Interviewer: The binder covers a mostly helical surface of the bacterial transcription antitermination protein NusB, where aromatic side chains lie among polar and charged ones.

The target sequence is: MSRRKERELVFKVLFAHEFNPIPLSEQLEFLAEDVENKKRITPYVRKLASLCIEKKDEFDGRIKPKLINWDFERVAVVDRILLRMALAEFLYFEDIPPEVTIDEMIELGKKYGAPKSGRFINGILDSIFKDLKAEKKIKKSGRGLITKIK

The starting 70-residue minibinder is: DIDELLEYFKTASDEGKRFLLEDFIYIYKYYLKRDSKSGARFMKSNLTKLLKFALKNGFSKDELADIFRQ

A model of the two together, with the target as the first chain:
């Protein structure tokens, strides 16, 4: 299963969760009744989805200061979800290069969001990543360190 | 919030619009399978609003029927 398809599944799960009070565990169990979806519900999918829900306030606290002249409530729901997913990968997934995270969230924003979502996501995530790097909060290992050769 | 949902639908790409409809239909089917009358009624109300809005925003009845049949 490609990591891109796993991210897309997480995005869809989190979007439904924003508007529907189905507990995450029940949502994932229902998805797993389809054999094809069951294969897609990997440890990565479970961890990322759980972090975005459990750490929502922490992640939103990183996003809000980057919204010059915008209220957080005016940020499109697609963009908010993708920004949270990126923060979870930056902070809790040591094997994922930050440039890969940013590129993949931009592509999801282009696919599902408004025309400007990709550019908006890029700008916010670049700024957040610089802050996290300066604060020494980025802990990457193995494959997650493959960013300087590019 | 249904108002945020409708705003997303209005501004989203065609793929985003279809995704929203598919996602809500999926959750509606979840409540039906679990025999939750209150959950199904809630989702049906929101889905009805989305379907009416979709018809006004470029979706055909055939496209909507195909999405629902999934």
């Amino acid at each position: 299963m490609s990591r891109r398809k796993e991210r897309e599944l997480v995005f869809k799960v989190l979007f439904a969760h924003e508007f529907n009070p189905i507990p995450l565990s029940e949502q994932l169990e229902f998805l797993a009744e389809d054999v094809e979806n069951k294969k897609r519900i990997t440890p990565y999918v479970r961890k990322l989805a759980s972090l975005c829900i459990e750490k929502k306030d922490e992640f939103d606290g990183r996003i809000k200061p980057k919204l010059i002249n915008w209220d957080f409530e005016r940020v499109a729901v697609v963009d908010r979800i993708l920004l949270r997913m990126a923060l979870a990968e930056f902070l809790y997934f040591e094997d994922i290069p930050p440039e890969v995270t940013i590129d993949e969230m931009i592509e999801l924003g282009k696919k599902y969001g408004a025309p400007k979502s990709g550019r908006f996501i890029n700008g916010i995530l670049d700024s957040i990543f610089k802050d996290l790097k300066a604060e020494k909060k980025i802990k990457k290992s193995g494959r997650g360190l493959i960013t300087k050769i590019k | 919030d249904i108002d945020e949902l409708l705003e997303y639908f209005k501004t989203a790409s065609d793929e985003g619009k279809r995704f929203l409809l598919e996602d809500f239909i999926y959750i509606y089917k979840y409540y039906l399978k679990r025999d939750s009358k209150s959950g199904a009624r809630f989702m049906k109300s929101n889905l009805t609003k989305l379907l009416k809005f979709a018809l006004k925003n470029g979706f055909s009845k055939d496209e909507l029927a195909d999405i629902f049949r999934q």

How is each design judged?

Designer: It is compared with the parent sequence, the best so far, and replaces it only by ranking higher. All structures and outcomes are computed predictions, not laboratory measurements.

Interviewer: What comes of F to E at positions 19 and 24, with Y to M at position 26?

Designer: In the binder's second helix, F19 lies against target F11, K12, F15 and Y112, F24 against target F19, and Y26 against target F30 and L31. The design ranks lower and cannot be reliably placed on the target. Charges probably suit this oily surface poorly, though no single substitution can be blamed.

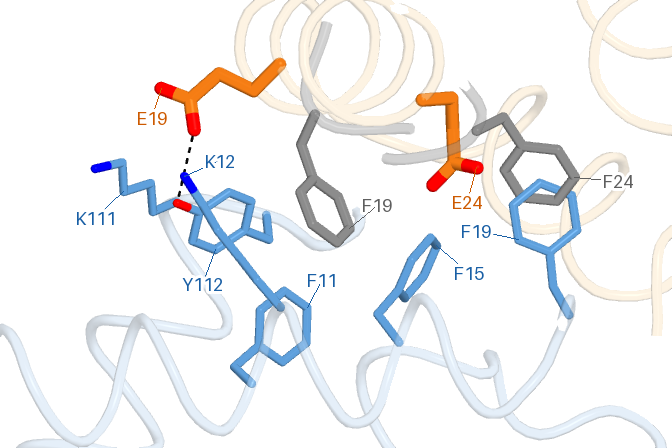
F to E at positions 19 and 24 near target F11, F15, F19 and Y112, with old side chains gray, new ones orange and target residues blue. The close-ups each come from a single predicted structure, whose polar contacts are dashed; the discussion ignores those that don't recur across predictions.

Interviewer: And F to L at position 19, with D to A at position 23?

Designer: Binder F19 occupies that aromatic patch, while D23, a turn along, touches target A16 and hydrogen-bonds to its backbone. The predicted effect is positive, and both are kept. L19 retains the same partners, and A23 rests on target F15 and A16. Leucine may fit more easily, or alanine may avoid the cost of burying a charge.

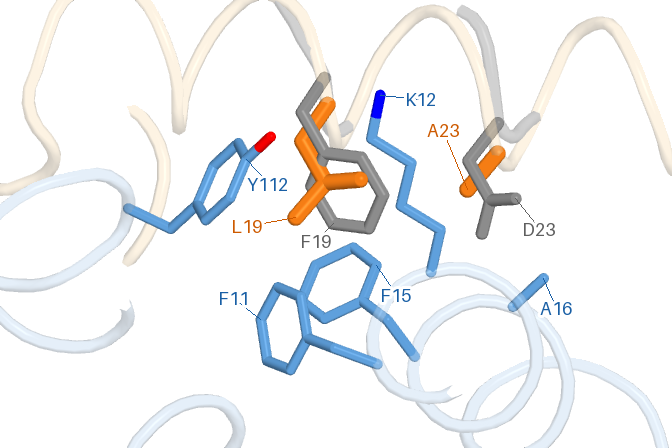
F to L at position 19 and D to A at position 23, with target F11, K12, F15, A16 and Y112.

Interviewer: What about A to H at position 12, S to Q at position 13 and L to I at position 20?

Designer: In the binder's loop, A12 has no stable partner and S13 hydrogen-bonds to the target's K111 backbone. L20, in the second helix, touches target F15 and F19. The ranking is essentially unchanged, so the parent sequence stays. The binder shifts, H12 grazes target K110, and positions 13 and 20 disengage. Gains along the second helix may offset losses along the first.

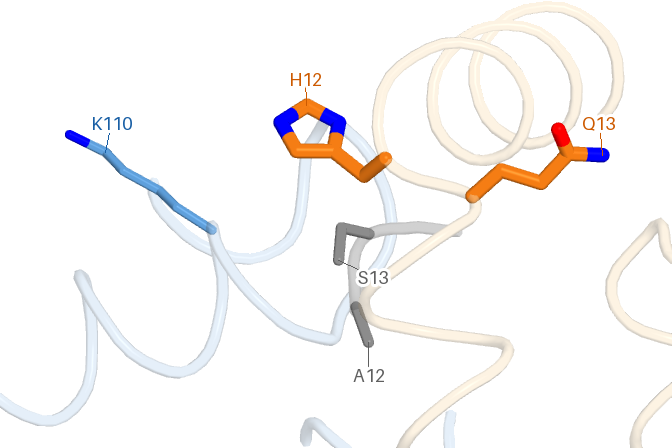
S to Q at position 13 and A to H at position 12 near target K110, with the old binder overlaid on the new pose.

Interviewer: And S to D at position 13 alone?

Designer: Replacing the serine that bonds to target K111 is predicted to be harmful here. Aspartate only brushes that lysine, and binder R34 loses its salt bridge to target E33. Since the glutamine design loses the hydrogen bond without a net penalty, aspartate's charge or shape may be the trouble.

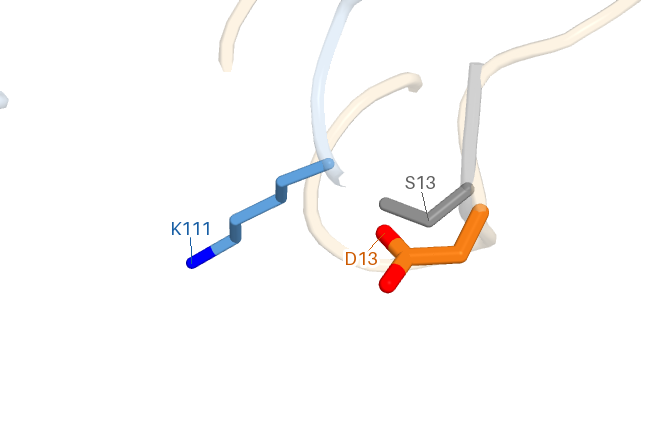
S to D at position 13 beside target K111, with the old binder overlaid on the new pose.

Interviewer: What does M to F at position 43 do?

Designer: This third-helix methionine has no lasting target contact. The design ranks higher and becomes the parent sequence. F43 lightly touches target F19 and N20, and binder I27 now reaches target F19 too. The ring may firm up the neighbouring packing.

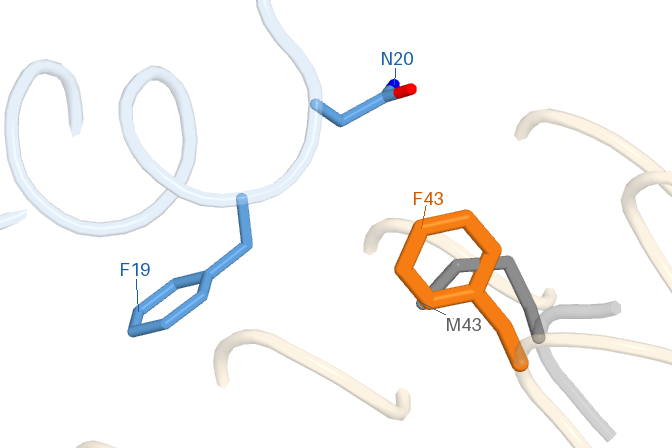
M to F at position 43, with target F19 and N20.

Interviewer: And Y to F at position 26?

Designer: The tyrosine sits against target F30 and L31. The substitution is predicted to be helpful and is carried forward. Phenylalanine keeps both partners and adds target Q27, suggesting that the ring settles better without a hydroxyl to accommodate.

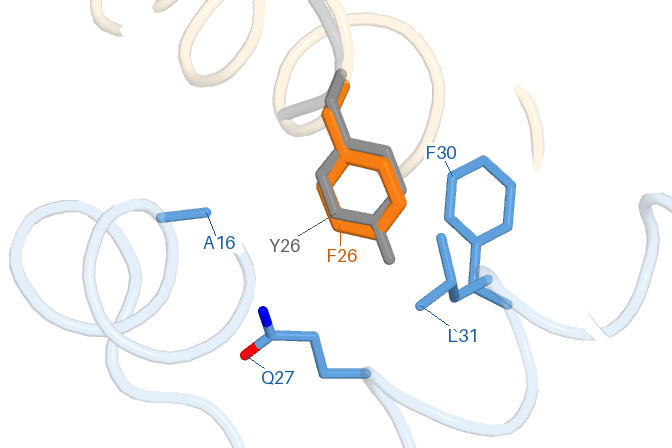
Y to F at position 26, with target A16, Q27, F30 and L31.

Interviewer: How about L to R at position 5 and E to D at position 15?

Designer: L5, in the first helix, meets target F19, and E15, in the second, meets target K111 and Y112. The pair is predicted to be harmless, but is not adopted. Both new residues keep those partners, arginine perhaps using its hydrocarbon stem in place of leucine.

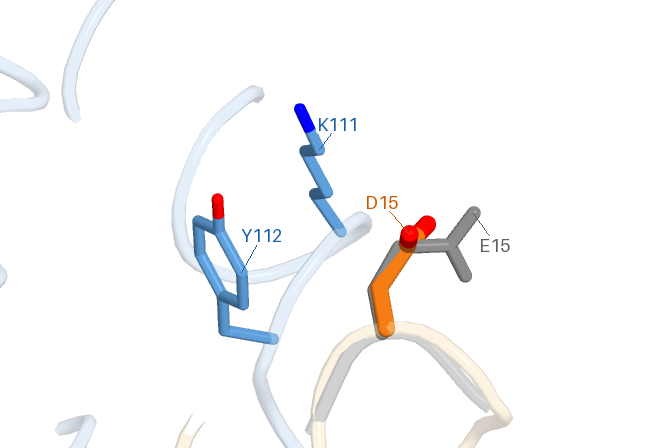
E to D at position 15, with target K111 and Y112.

Interviewer: What of L to Y at position 5, Y to Q at position 8 and G to K at position 39?

Designer: Binder L5 touches target F19, while Y8 touches target V78 and bonds to the Y112 backbone. G39, in the third helix, has no target partner. This design ranks higher, and all three enter the parent sequence. Y5 spans target F19 and V77, Q8 meets target A76 and hydrogen-bonds to the V77 backbone, and K39 stays unengaged. The first helix may fit better, or replacing glycine may steady the third.

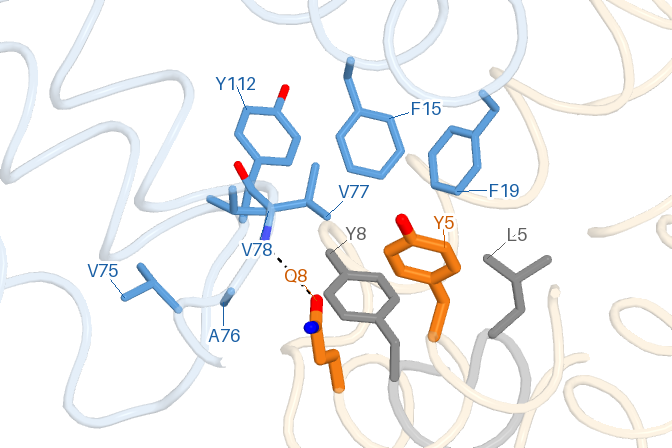
Y to Q at position 8 and L to Y at position 5, with target F19, A76, V77, V78 and Y112.

Interviewer: And L to G at position 20 with Y to K at position 30?

Designer: Binder L20 touches target F15 and F19. Further along that helix, Y30 lies against target I22 and F30 and hydrogen-bonds to E26. The design ranks far lower. The binder shifts, G20 scarcely reaches target F15, and K30 keeps target F30 while forming a salt bridge with E33. Either lost side chain could be responsible.

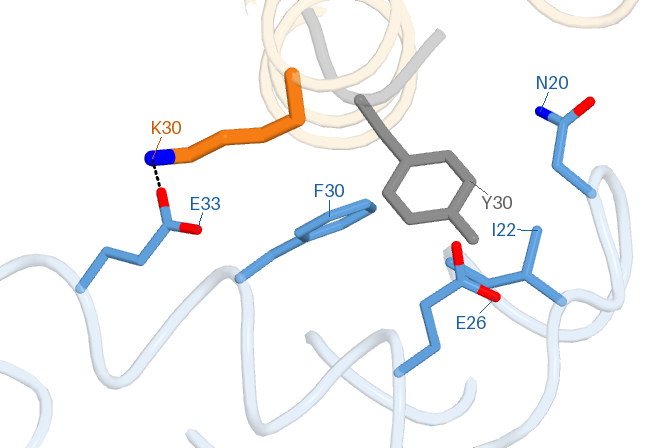
Y to K at position 30, with target I22, E26, F30 and E33.

Interviewer: What happens with Y to E at position 31?

Designer: This second-helix tyrosine both leans on target N20 and hydrogen-bonds to it. The predicted effect is negative. Glutamate keeps a hydrogen bond but loses the packing, so the ring itself seems to matter.

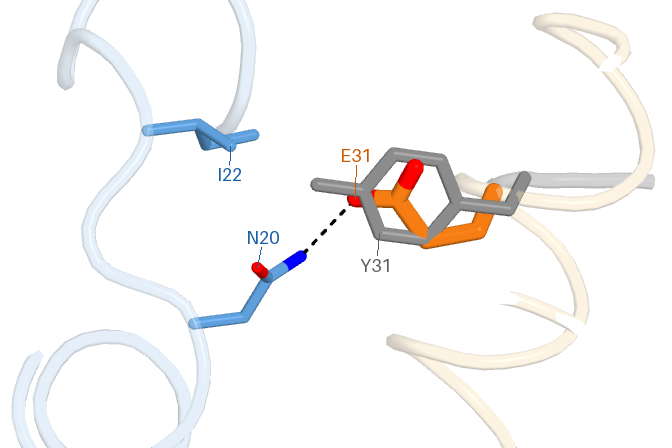
Y to E at position 31, with target N20 and I22.

Interviewer: And Q to D at position 8?

Designer: The glutamine contacts target A76 and the V77 backbone. The design ranks about level, so Q8 stays. Aspartate holds no stable contact, which suggests that those interactions contribute little.

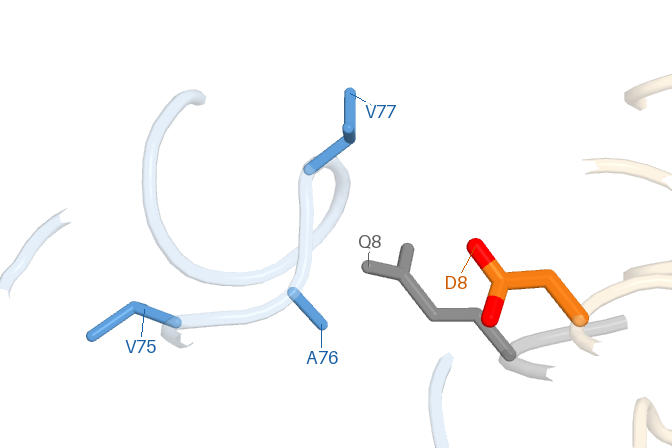
Q to D at position 8, with target V75, A76 and V77.

Interviewer: What about L to Q at position 20?

Designer: The leucine rests on target F15 and F19. Its replacement is predicted to be harmless, and the parent sequence stands. Glutamine only skims target F15, and binder S13 loses its bond to target K111, so both the leucine's packing and that bond appear dispensable.

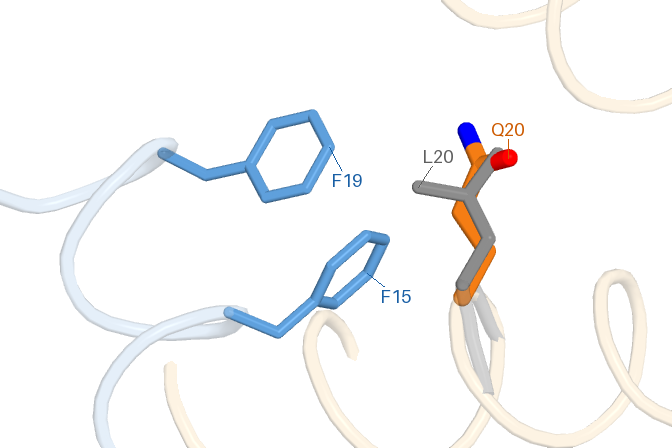
L to Q at position 20, with target F15 and F19.

Interviewer: And Y to Q at position 30?

Designer: The tyrosine engages target I22, E26 and F30. The predicted effect is strongly negative. Glutamine retains only target F30, and binder E22 loses its salt bridge to target K12. Glutamine probably lacks the breadth and reach to pack and hydrogen-bond here at once.

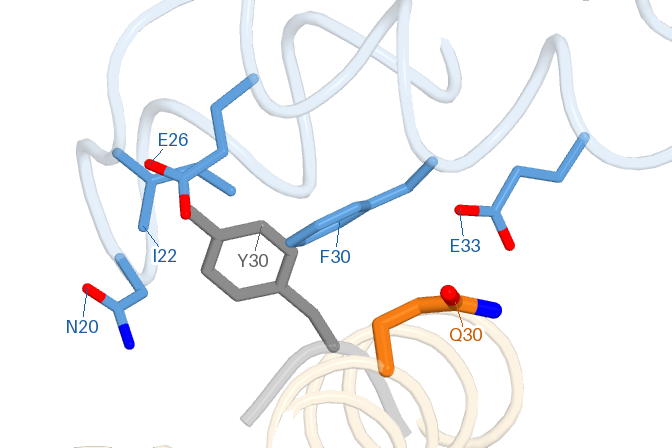
Y to Q at position 30, with target I22, E26, F30 and E33.

Interviewer: How does I to S at position 27 fare?

Designer: This second-helix isoleucine nestles against target F19 and N20. The design ranks far lower. Serine hydrogen-bonds to target N20 but loses F19, and a small polar group apparently cannot replace that hydrophobic bulk.

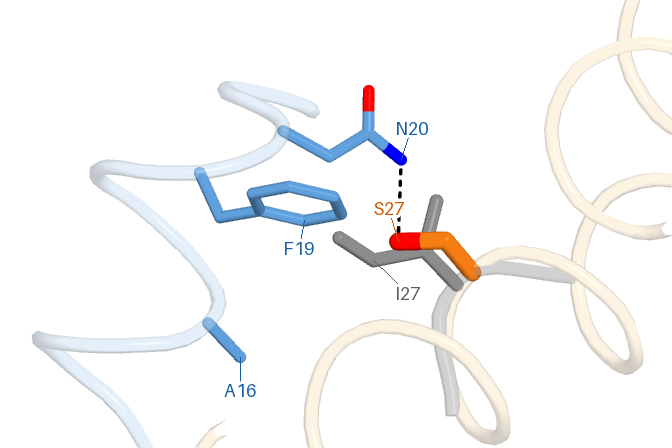
I to S at position 27, with target A16, F19 and N20.

Interviewer: What about T to Q at position 11, L to G at position 20 and R to E at position 41?

Designer: T11, in the first helix, grazes target A114 and P115. L20 touches target F15 and F19, and R41, in the third helix, has no regular target partner. The predicted effect is positive, and all three are kept. Q11 and E41 make no lasting contact, and G20 just brushes target F15. Elsewhere, binder Y5 gains target F15 and binder I27 gains target A16. The substituted residues' own contacts do not explain the improvement.

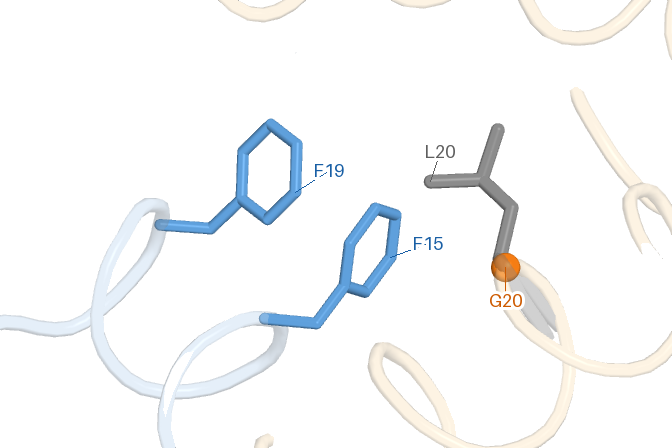
L to G at position 20, with target F15 and F19.

Interviewer: And Y to K at position 30 by itself?

Designer: The tyrosine still meets target I22, E26 and F30. The substitution is predicted to be very harmful. Again the binder shifts, and lysine pairs with target E33 while losing I22 and E26. This points to position 30 as the likely cause of the earlier drop alongside glycine.

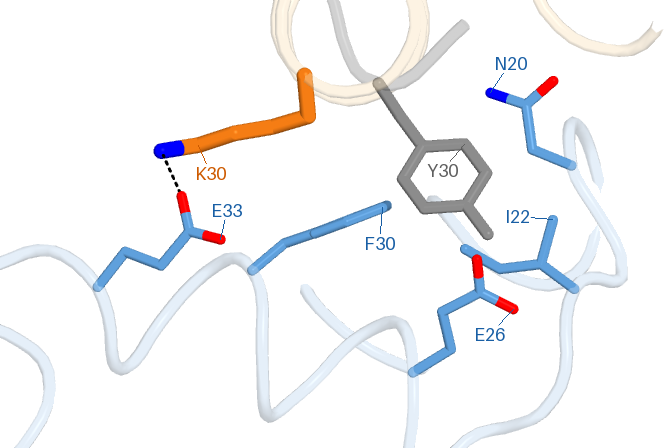
Y to K at position 30, with target I22, E26, F30 and E33.

Interviewer: What comes of K to N at position 10, L to V at position 21 and E to Q at position 22?

Designer: Binder K10 and L21, in the first and second helices, have no stable target partners, while E22 forms a salt bridge with target K12. The design ranks lower. None of the new residues holds a target contact. The lost bridge is a plausible cause, though asparagine and valine also favor helices less.

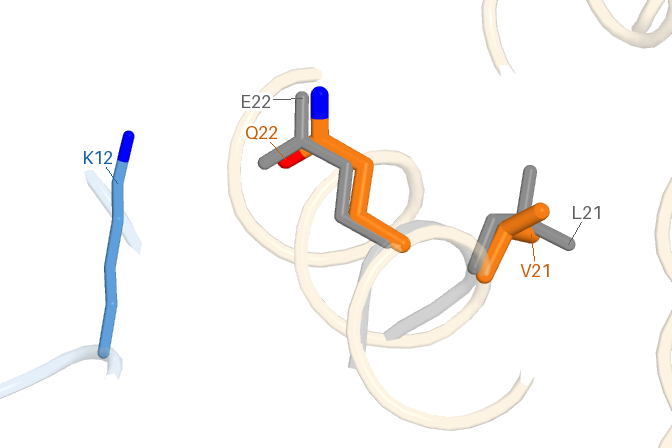
E to Q at position 22 and L to V at position 21, with target K12.

Interviewer: Which design is best overall?

Designer: The one carrying Y5, Q8, Q11, L19, G20, A23, F26, K39, E41 and F43. It ranks far higher than the start, with a confidently predicted interface.

Its sequence is: DIDEYLEQFKQASDEGKRLGLEAFIFIYKYYLKRDSKSKAEFFKSNLTKLLKFALKNGFSKDELADIFRQ

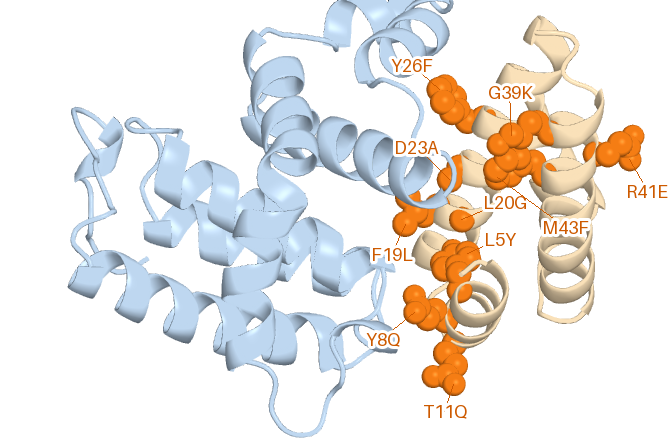
The whole final complex, with the target pale blue, the binder pale orange and side chains that differ from the start as orange spheres.

Interviewer: So what does this target want from a binder?

Designer: The predictions favor a second helix that lays hydrophobic side chains along the target's aromatic surface. Single substitutions support phenylalanine at binder position 26, hydrophobic bulk at 27, and tyrosines that both pack and hydrogen-bond at 30 and 31, backed by phenylalanine at 43. Leucine at 19, alanine at 23, tyrosine at 5 and an acid at 22 facing target K12 are supported only by grouped substitutions. Binder positions 8 and 20 are tolerant.

The predictions argue against aspartate at 13, glutamate at 31, and probably acids facing target F15 and F19. Above all, they disfavor trading the packing at binder positions 27 and 30 for a polar side chain, even one that gains a hydrogen bond or salt bridge.